# Designing a minibinder against an Actinomycetes 2OG-Fe(II) oxygenase

The target was a 2OG-Fe(II) oxygenase from Actinomycetes.

Target sequence: MPSDLTEVWRRLIADLTEGTYLRDVAALLRQPVASGLEIRLVRHAGGDWLSPHTDRADKLFSHIFYFTRGWRAEWGGCLEILEGDDPASVAGRVVPELGASALLARADNSWHQVSRVRGAPPVDRTSLLVHGRR

Starting binder sequence: MKKLSPFVIVFKRDGFKPNENYSDEELEEIGRSIDKIIDKYVDPDERIQIVVLDPETGKLEKDN

Modelled complex:
């Protein structure tokens, strides 16, 4: 770990890797316990978006944690749950507000996207993404 | 916790660990740590900005 990371950061990583997290996710989703995890640190700035996708089939789940205080829904950048591969088929939306998270069970039809960031937000949309490997 | 669809569960701050174990200030500090890491590894003009962390080795690298 880089030496300039904080104690809170190290505690978060330990909570994800050393505790009951993977077993708890498996119980919630009624899945096998993931064999391991991958972590991505992700930032969306103005104009950023992510097109419809279902994630790779070698994942059991994805879990996105959000870390931007005061994110407003009108700025976009929302996780959108889709009925199919059509970006207009939005069935649900998650505003990436501080402390929220979304847990997605990977399936062949688990379509989702991230809407475009708009409205000139004064902050970036910052998140941590966990993938659980089969 | 709130089930948003057959495959999606949404948690608010008080719904699922690790989120519920952290204060707002601690969550903001994590966000600042993420921003610092991204600033270090990713050019400011790139879209979307992603850094991969290997939790076993602690290795950080830009996602290609």
């Amino acid at each position: 770990m880089p030496s300039d990371l904080t104690e809170v950061w190290r505690r978060l990583i330990a909570d994800l890797t050393e505790g009951t997290y993977l077993r708890d996710v498996a119980a919630l989703l009624r899945q096998p316990v993931a064999s391991g995890l991958e972590i991505r640190l992700v930032r969306h700035a103005g104009g950023d978006w992510l097109s419809p996708h279902t994630d790779r089939a070698d994942k059991l789940f994805s879990h996105i944690f959000y870390f931007t205080r005061g994110w407003r829904a009108e700025w976009g950048g929302c996780l959108e749950i889709l009925e199919g591969d059509d970006p207009a088929s939005v069935a649900g939306r998650v505003v990436p507000e501080l402390g929220a998270s979304a847990l997605l069970a990977r399936a062949d039809n688990s379509w989702h996207q991230v809407s475009r960031v708009r409205g000139a937000p004064p902050v970036d949309r910052t998140s941590l993404l966990v993938h659980g490997r089969r | 916790m709130k089930k948003l669809s057959p495959f999606v569960i949404v948690f608010k701050r008080d719904g699922f660990k690790p989120n519920e174990n952290y204060s707002d200030e601690e969550l903001e500090e994590i966000g600042r740590s993420i921003d610092k890491i991204i600033d270090k590894y990713v050019d400011p003009d790139e879209r979307i900005q992603i850094v991969v962390l290997d939790p076993e080795t602690g290795k950080l690298e830009k996602d290609n």

All structures and binding effects described here were inferred by computation, not observed.

## Tyr22 to asparagine, Pro55 to serine

Asparagine in place of the binder's Tyr22, with serine in place of Pro55, was predicted to be very harmful. The variant could not be placed reliably on the target. The loop tyrosine had rested against target Val8, Arg11 and Leu12 and hydrogen-bonded to Asp15, whereas the proline made little contact, so losing the ring seemed the likelier cause. The starting sequence remained the working design.

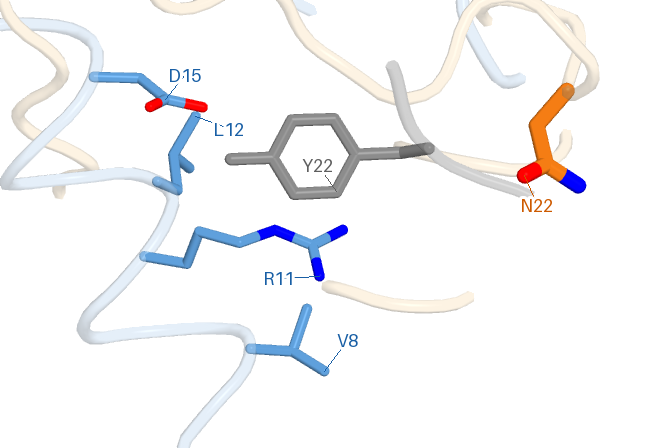
Asparagine (orange) in place of Tyr22 (gray), overlaid on the earlier pose, with target Val8, Arg11, Leu12 and Asp15 (blue). In every panel, a dashed line is a polar contact in that particular model; the text follows the consensus of the predictions, so the two can differ.

## Leu4 to tyrosine, Phe11 to leucine

With tyrosine in place of Leu4 and leucine in place of Phe11, the variant was expected to be a weaker binder and was dropped. Position 4 lost its packing against target Ile81 and Gly92. Position 11 kept its backbone hydrogen bond to target Ser101 but lost Leu28 and Leu103. Either strand replacement could have been responsible.

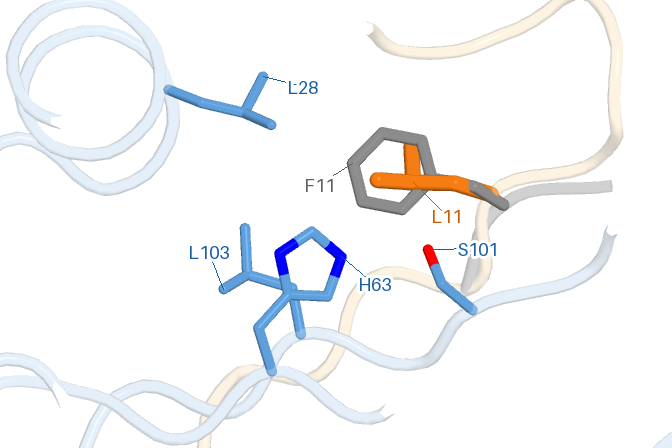
Leucine in place of Phe11, with target Leu28, Ser101 and Leu103.

## Asn21 to tyrosine, Gln49 to aspartate

Tyrosine in place of Asn21 and aspartate in place of Gln49 were predicted to be harmful and were not kept. The tyrosine found no stable partner. The aspartate traded a hydrogen bond with target Arg43 for a salt bridge, while binder Asn19 lost contact with target Phe65. A new charge pair did not guarantee improvement.

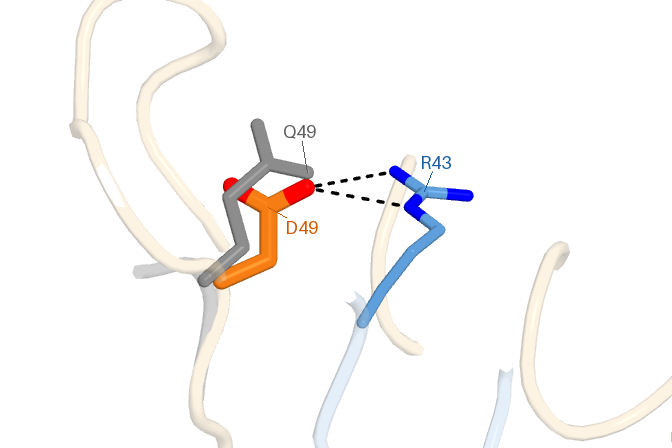
Aspartate in place of Gln49, with target Arg43.

## Gln49 to glutamate, Val52 to tryptophan

Glutamate in place of Gln49, with tryptophan in place of Val52, was predicted to be harmless. The glutamate also formed a salt bridge with target Arg43, and the tryptophan lay against target Glu38 and Arg40. Packing lost by binder Phe11 and Ile37 may have offset these gains. The working design stayed unchanged.

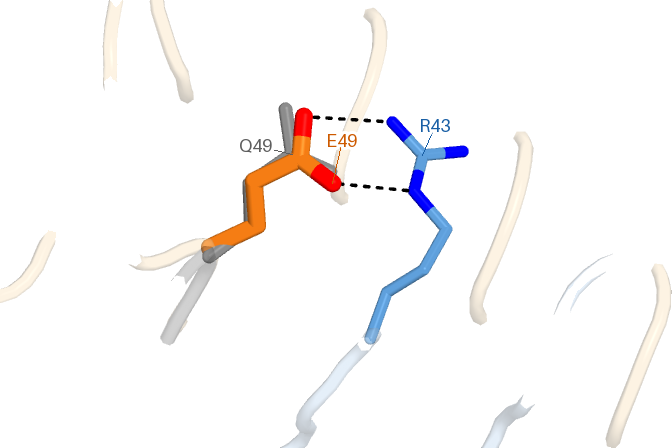
Glutamate in place of Gln49, with target Arg43.

## Tyr22 to lysine

Lysine in place of Tyr22 was expected to give a much weaker binder and was rejected. The binder shifted, leaving the lysine only grazing target Ala27. This single replacement isolated the importance of position 22, and suggested that a charged side chain poorly suited the nonpolar surface of target Val8 and Leu12.

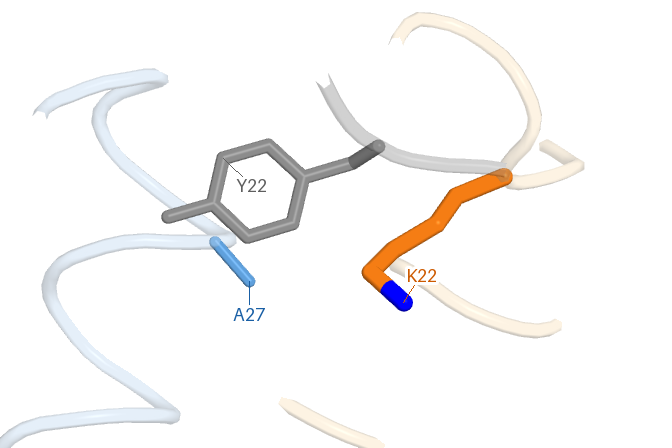
Lysine in place of Tyr22, with the old binder overlaid on the new pose and target Ala27 drawn.

## Asp24 to methionine, Asp35 to glycine

Methionine in place of binder Asp24 and glycine in place of Asp35 were predicted to be helpful. These helix positions gave up salt bridges to target Arg69 and Arg43, respectively, although the methionine still touched target Leu98. Elsewhere, binder Arg13 gained a backbone hydrogen bond to target Gly99, which may have contributed. Neither replacement could be credited alone, and both entered the working design.

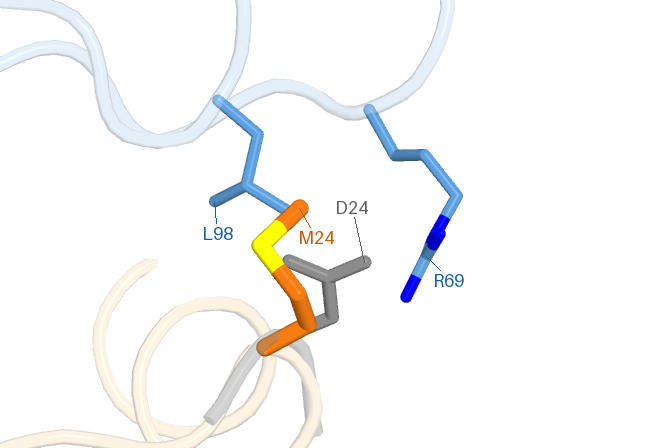
Methionine in place of Asp24, with target Arg69 and Leu98.

## Phe16 to tyrosine, Thr57 to aspartate

A much weaker binder was expected from tyrosine in place of Phe16 and aspartate in place of Thr57. The tyrosine hydrogen-bonded to target Asp24 but lost the phenylalanine's contacts with target Val25, Leu28 and His63. The recently gained bond to target Gly99 also disappeared. Position 57 was peripheral throughout, so a poorly accommodated hydroxyl at 16 was the more plausible explanation. Neither replacement was kept.

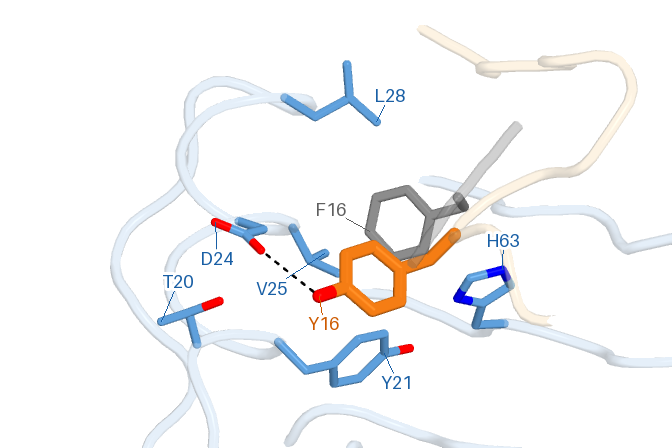
Tyrosine in place of Phe16, with target Tyr21, Asp24, Val25, Leu28 and His63.

## Arg13 to lysine, Ile48 to proline

The variant with lysine in place of Arg13 and proline in place of Ile48 was expected to be a stronger binder and became the working design. Lysine preserved the backbone bond to target Gly99. Proline gave up contacts with target His44, Asp48 and Leu50, while the backbone of binder Gly35 gained a hydrogen bond to target Arg43. Proline may have stiffened its loop, but the contacts did not clearly explain the gain.

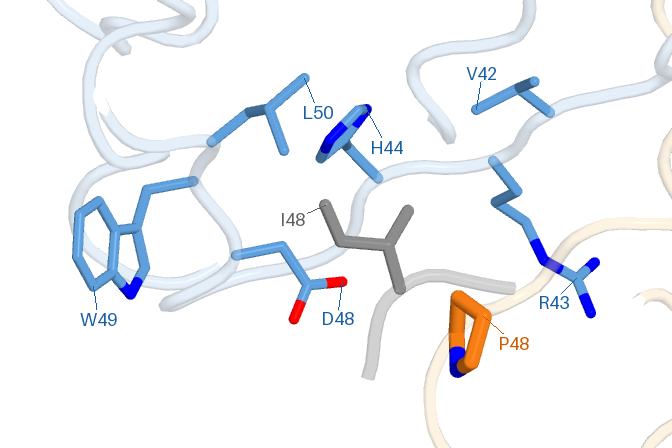
Proline in place of Ile48, with target Arg43, His44, Asp48 and Leu50.

## Ile34 to threonine

Threonine in place of Ile34 was predicted to be harmful and was discarded. From the binder's helix, isoleucine had reached target Trp9, Leu41, Phe67 and Thr126. Threonine kept only the Leu41 packing and hydrogen-bonded to Trp9. That bond probably did not repay the cost of putting a hydroxyl in a largely hydrophobic pocket.

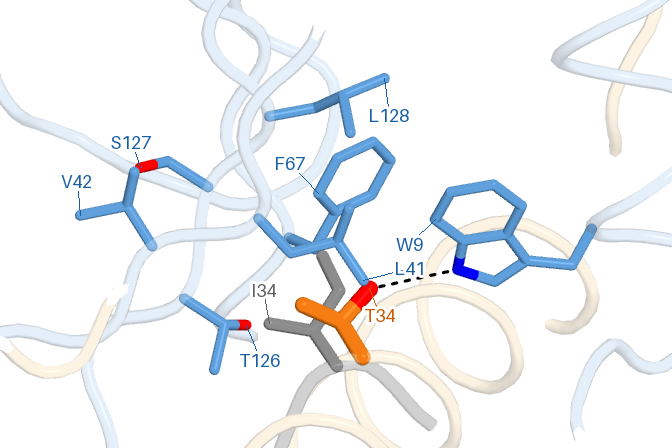
Threonine in place of Ile34, with target Trp9, Leu41, Phe67 and Thr126.

## Phe7 to tyrosine

Tyrosine in place of Phe7 was predicted to be harmless but was not adopted. This loop residue kept its backbone bond to target Ala105, while its packing moved from target Ile81, Ala105 and Ser110 to Ala107 and Asn109, apparently an even exchange.

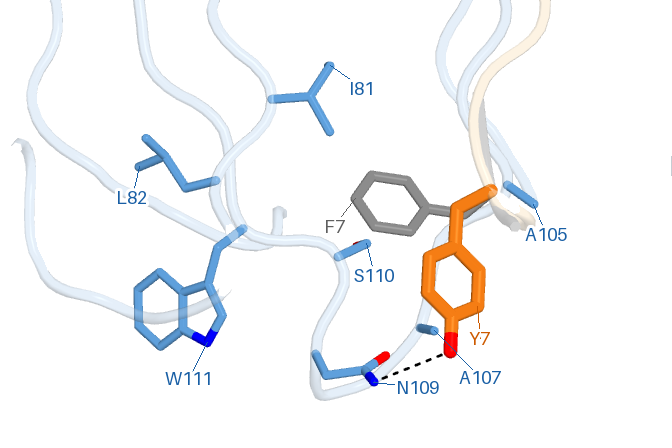
Tyrosine in place of Phe7, with target Ile81, Ala105, Ala107, Asn109 and Ser110.

## Phe7 to tryptophan, Glu28 to aspartate

A comparable binder was expected with tryptophan in place of Phe7 and aspartate in place of Glu28, so the working design stood. The larger ring lay against target Ile81, Leu104 and Ser110, suggesting room for various aromatics. The shorter acid kept the salt bridge to target Arg69 but no longer reached Leu98.

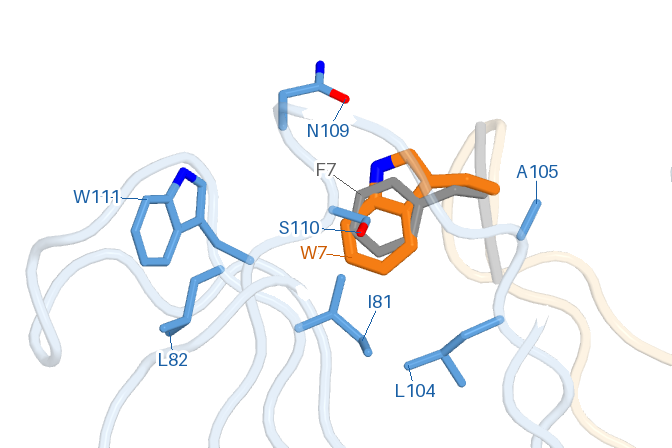
Tryptophan in place of Phe7, with target Ile81, Leu104, Ala105 and Ser110.

## Ile34 to alanine, Ile37 to leucine

Alanine in place of Ile34 and leucine in place of Ile37 were together predicted to be harmless, though neither was carried forward. Alanine still touched target Trp9 and Leu41, and leucine exchanged target Trp9 for Asp4. Binder Ile30 and Ile38 gained packing, perhaps compensating for the lost bulk. Compared with threonine, this suggested that nonpolar character mattered more than size at position 34.

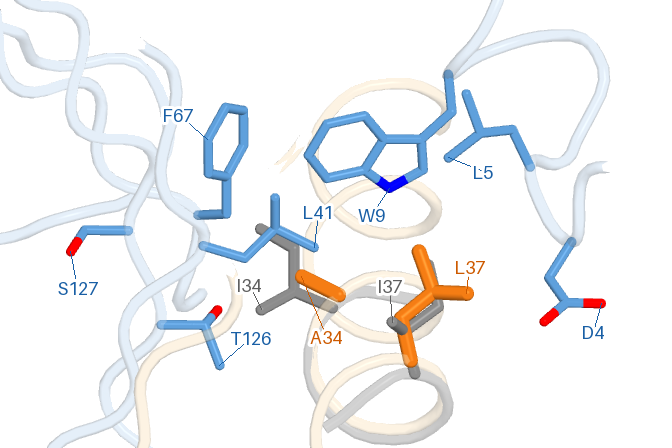
Alanine in place of Ile34 and leucine in place of Ile37, with target Asp4, Trp9, Leu41 and Phe67.

## Ile34 to arginine, Ile50 to glutamate

Arginine in place of Ile34, with glutamate in place of Ile50, was predicted to be severely harmful and was rejected. No dependable binding arrangement emerged. Burying a charge at position 34 was a likely problem, although the variant also removed the isoleucine that had lain against target Arg40 and Val42.

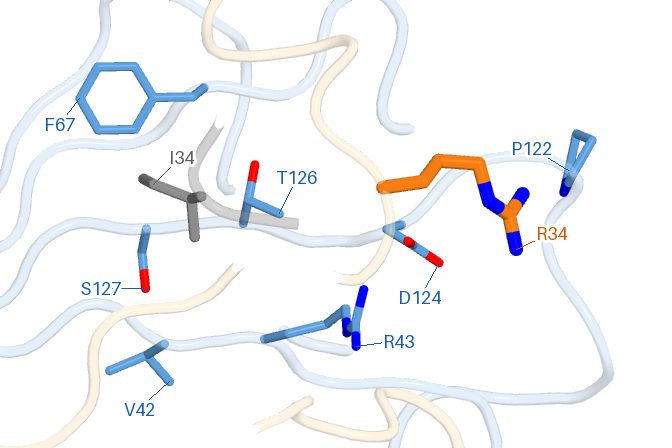
Arginine in place of Ile34, overlaid on the earlier pose, with target Val42, Arg43, Phe67 and Thr126.

## Tyr22 to methionine, Pro55 to leucine

With methionine in place of Tyr22 and leucine in place of Pro55, predicted binding was about the same. Methionine lost the tyrosine's hydrogen bonds but still covered target Val8 and Leu12, hinting that hydrophobic cover was this position's main job. Leucine added a contact with target Leu37 and might have masked a loss. The working design was retained.

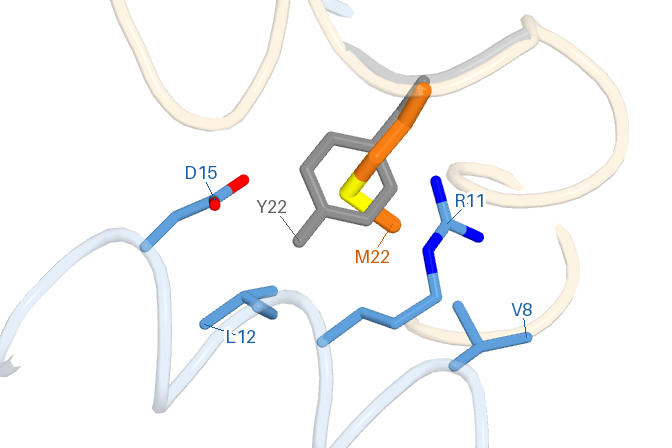
Methionine in place of Tyr22, with target Val8, Arg11, Leu12 and Asp15.

## Pro18 to alanine, Tyr22 to lysine

Alanine in place of Pro18 and lysine in place of Tyr22 were expected to yield a far weaker binder and were set aside. Position 18 exchanged target Tyr21 for Phe65. This time lysine touched target Leu12 and formed a salt bridge with Asp15, but it missed Val8, and binder Met1 and Phe7 lost packing. Even a paired charge seemed a poor substitute for the ring.

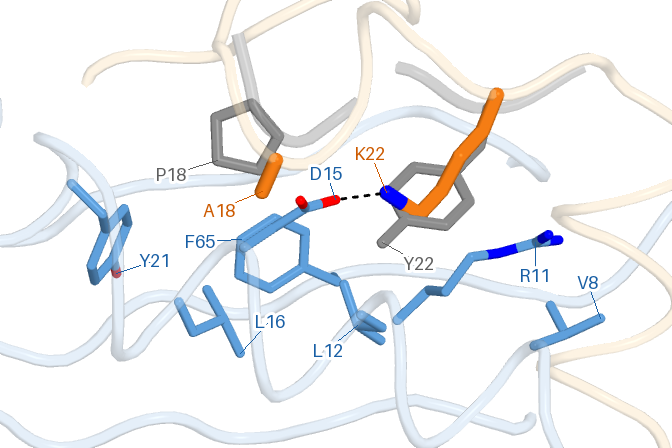
Alanine in place of Pro18 and lysine in place of Tyr22, with target Val8, Leu12, Asp15, Tyr21 and Phe65.

## Ile34 to lysine, Lys59 to isoleucine

Lysine in place of Ile34 and isoleucine in place of Lys59 were predicted to be very harmful and were not kept. The complex could not be modelled with confidence. Binder Lys59 had only brushed target Pro2, so suspicion again fell on a charge in the hydrophobic pocket.

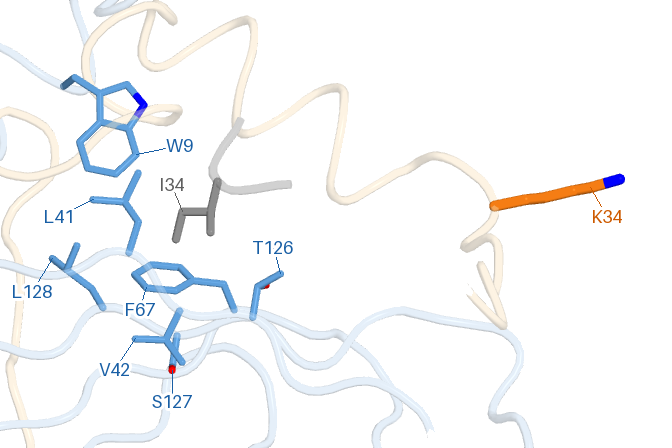
Lysine in place of Ile34, overlaid on the earlier pose, with target Trp9, Leu41, Phe67 and Thr126.

## Asn19 to methionine

Methionine in place of Asn19 was predicted to be helpful and joined the working design. This loop position lost a hydrogen bond to the backbone of target Gly99 but now reached target Phe67 as well as Phe65. A flexible nonpolar chain probably suited those rings better than an amide. Binder Lys17 also gained contacts with target Thr20 and Asp24, while binder Phe11 lost target Leu28.

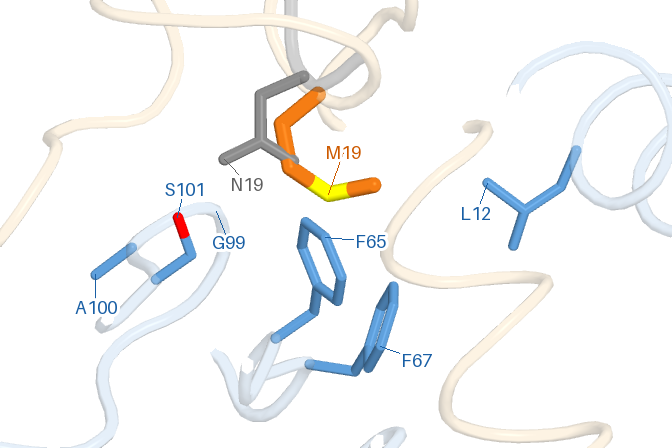
Methionine in place of Asn19, with target Phe65, Phe67 and Gly99.

## The resulting design and the target's preferences

The best design overall carried Lys13, Met19, Met24, Gly35 and Pro48. It was expected to be a much stronger binder than the start, and its interface was predicted with confidence.

Final binder sequence: MKKLSPFVIVFKKDGFKPMENYSMEELEEIGRSIGKIIDKYVDPDERPQIVVLDPETGKLEKDN

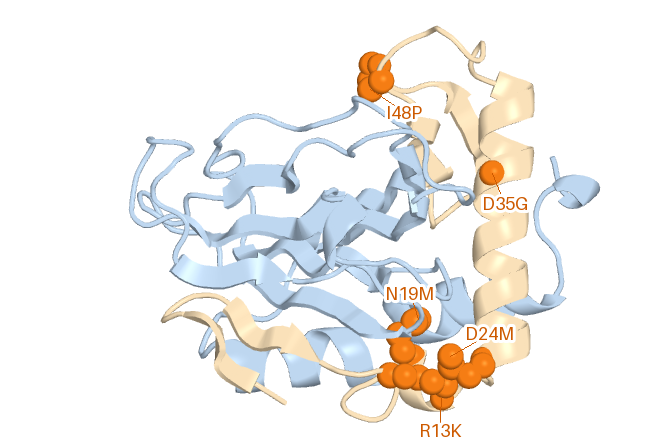
The final complex, with the target pale blue, the binder pale orange and side chains differing from the start as orange spheres.

The predictions favored hydrophobic side chains at three binder positions: methionine at 19 against target Phe65 and Phe67, tyrosine or possibly methionine at 22 over target Val8 and Leu12, and a nonpolar residue such as isoleucine at 34 beside target Trp9 and Leu41. Paired replacements less directly supported keeping binder Leu4, Phe11 and Phe16, while position 7 accepted all three aromatics. Backbone hydrogen bonds also carried the modelled interface, joining binder positions 7, 9, 11 and 13 to target Ala105, Leu103, Ser101 and Gly99, and positions 49, 51 and 53 to target Arg43, Leu41 and Ile39.

The predictions argued against positive charges or small polar side chains at binder positions 22 and 34, and probably against a hydroxyl at 16. They generally favored preserving hydrophobic cover over trading it for a new hydrogen bond or salt bridge.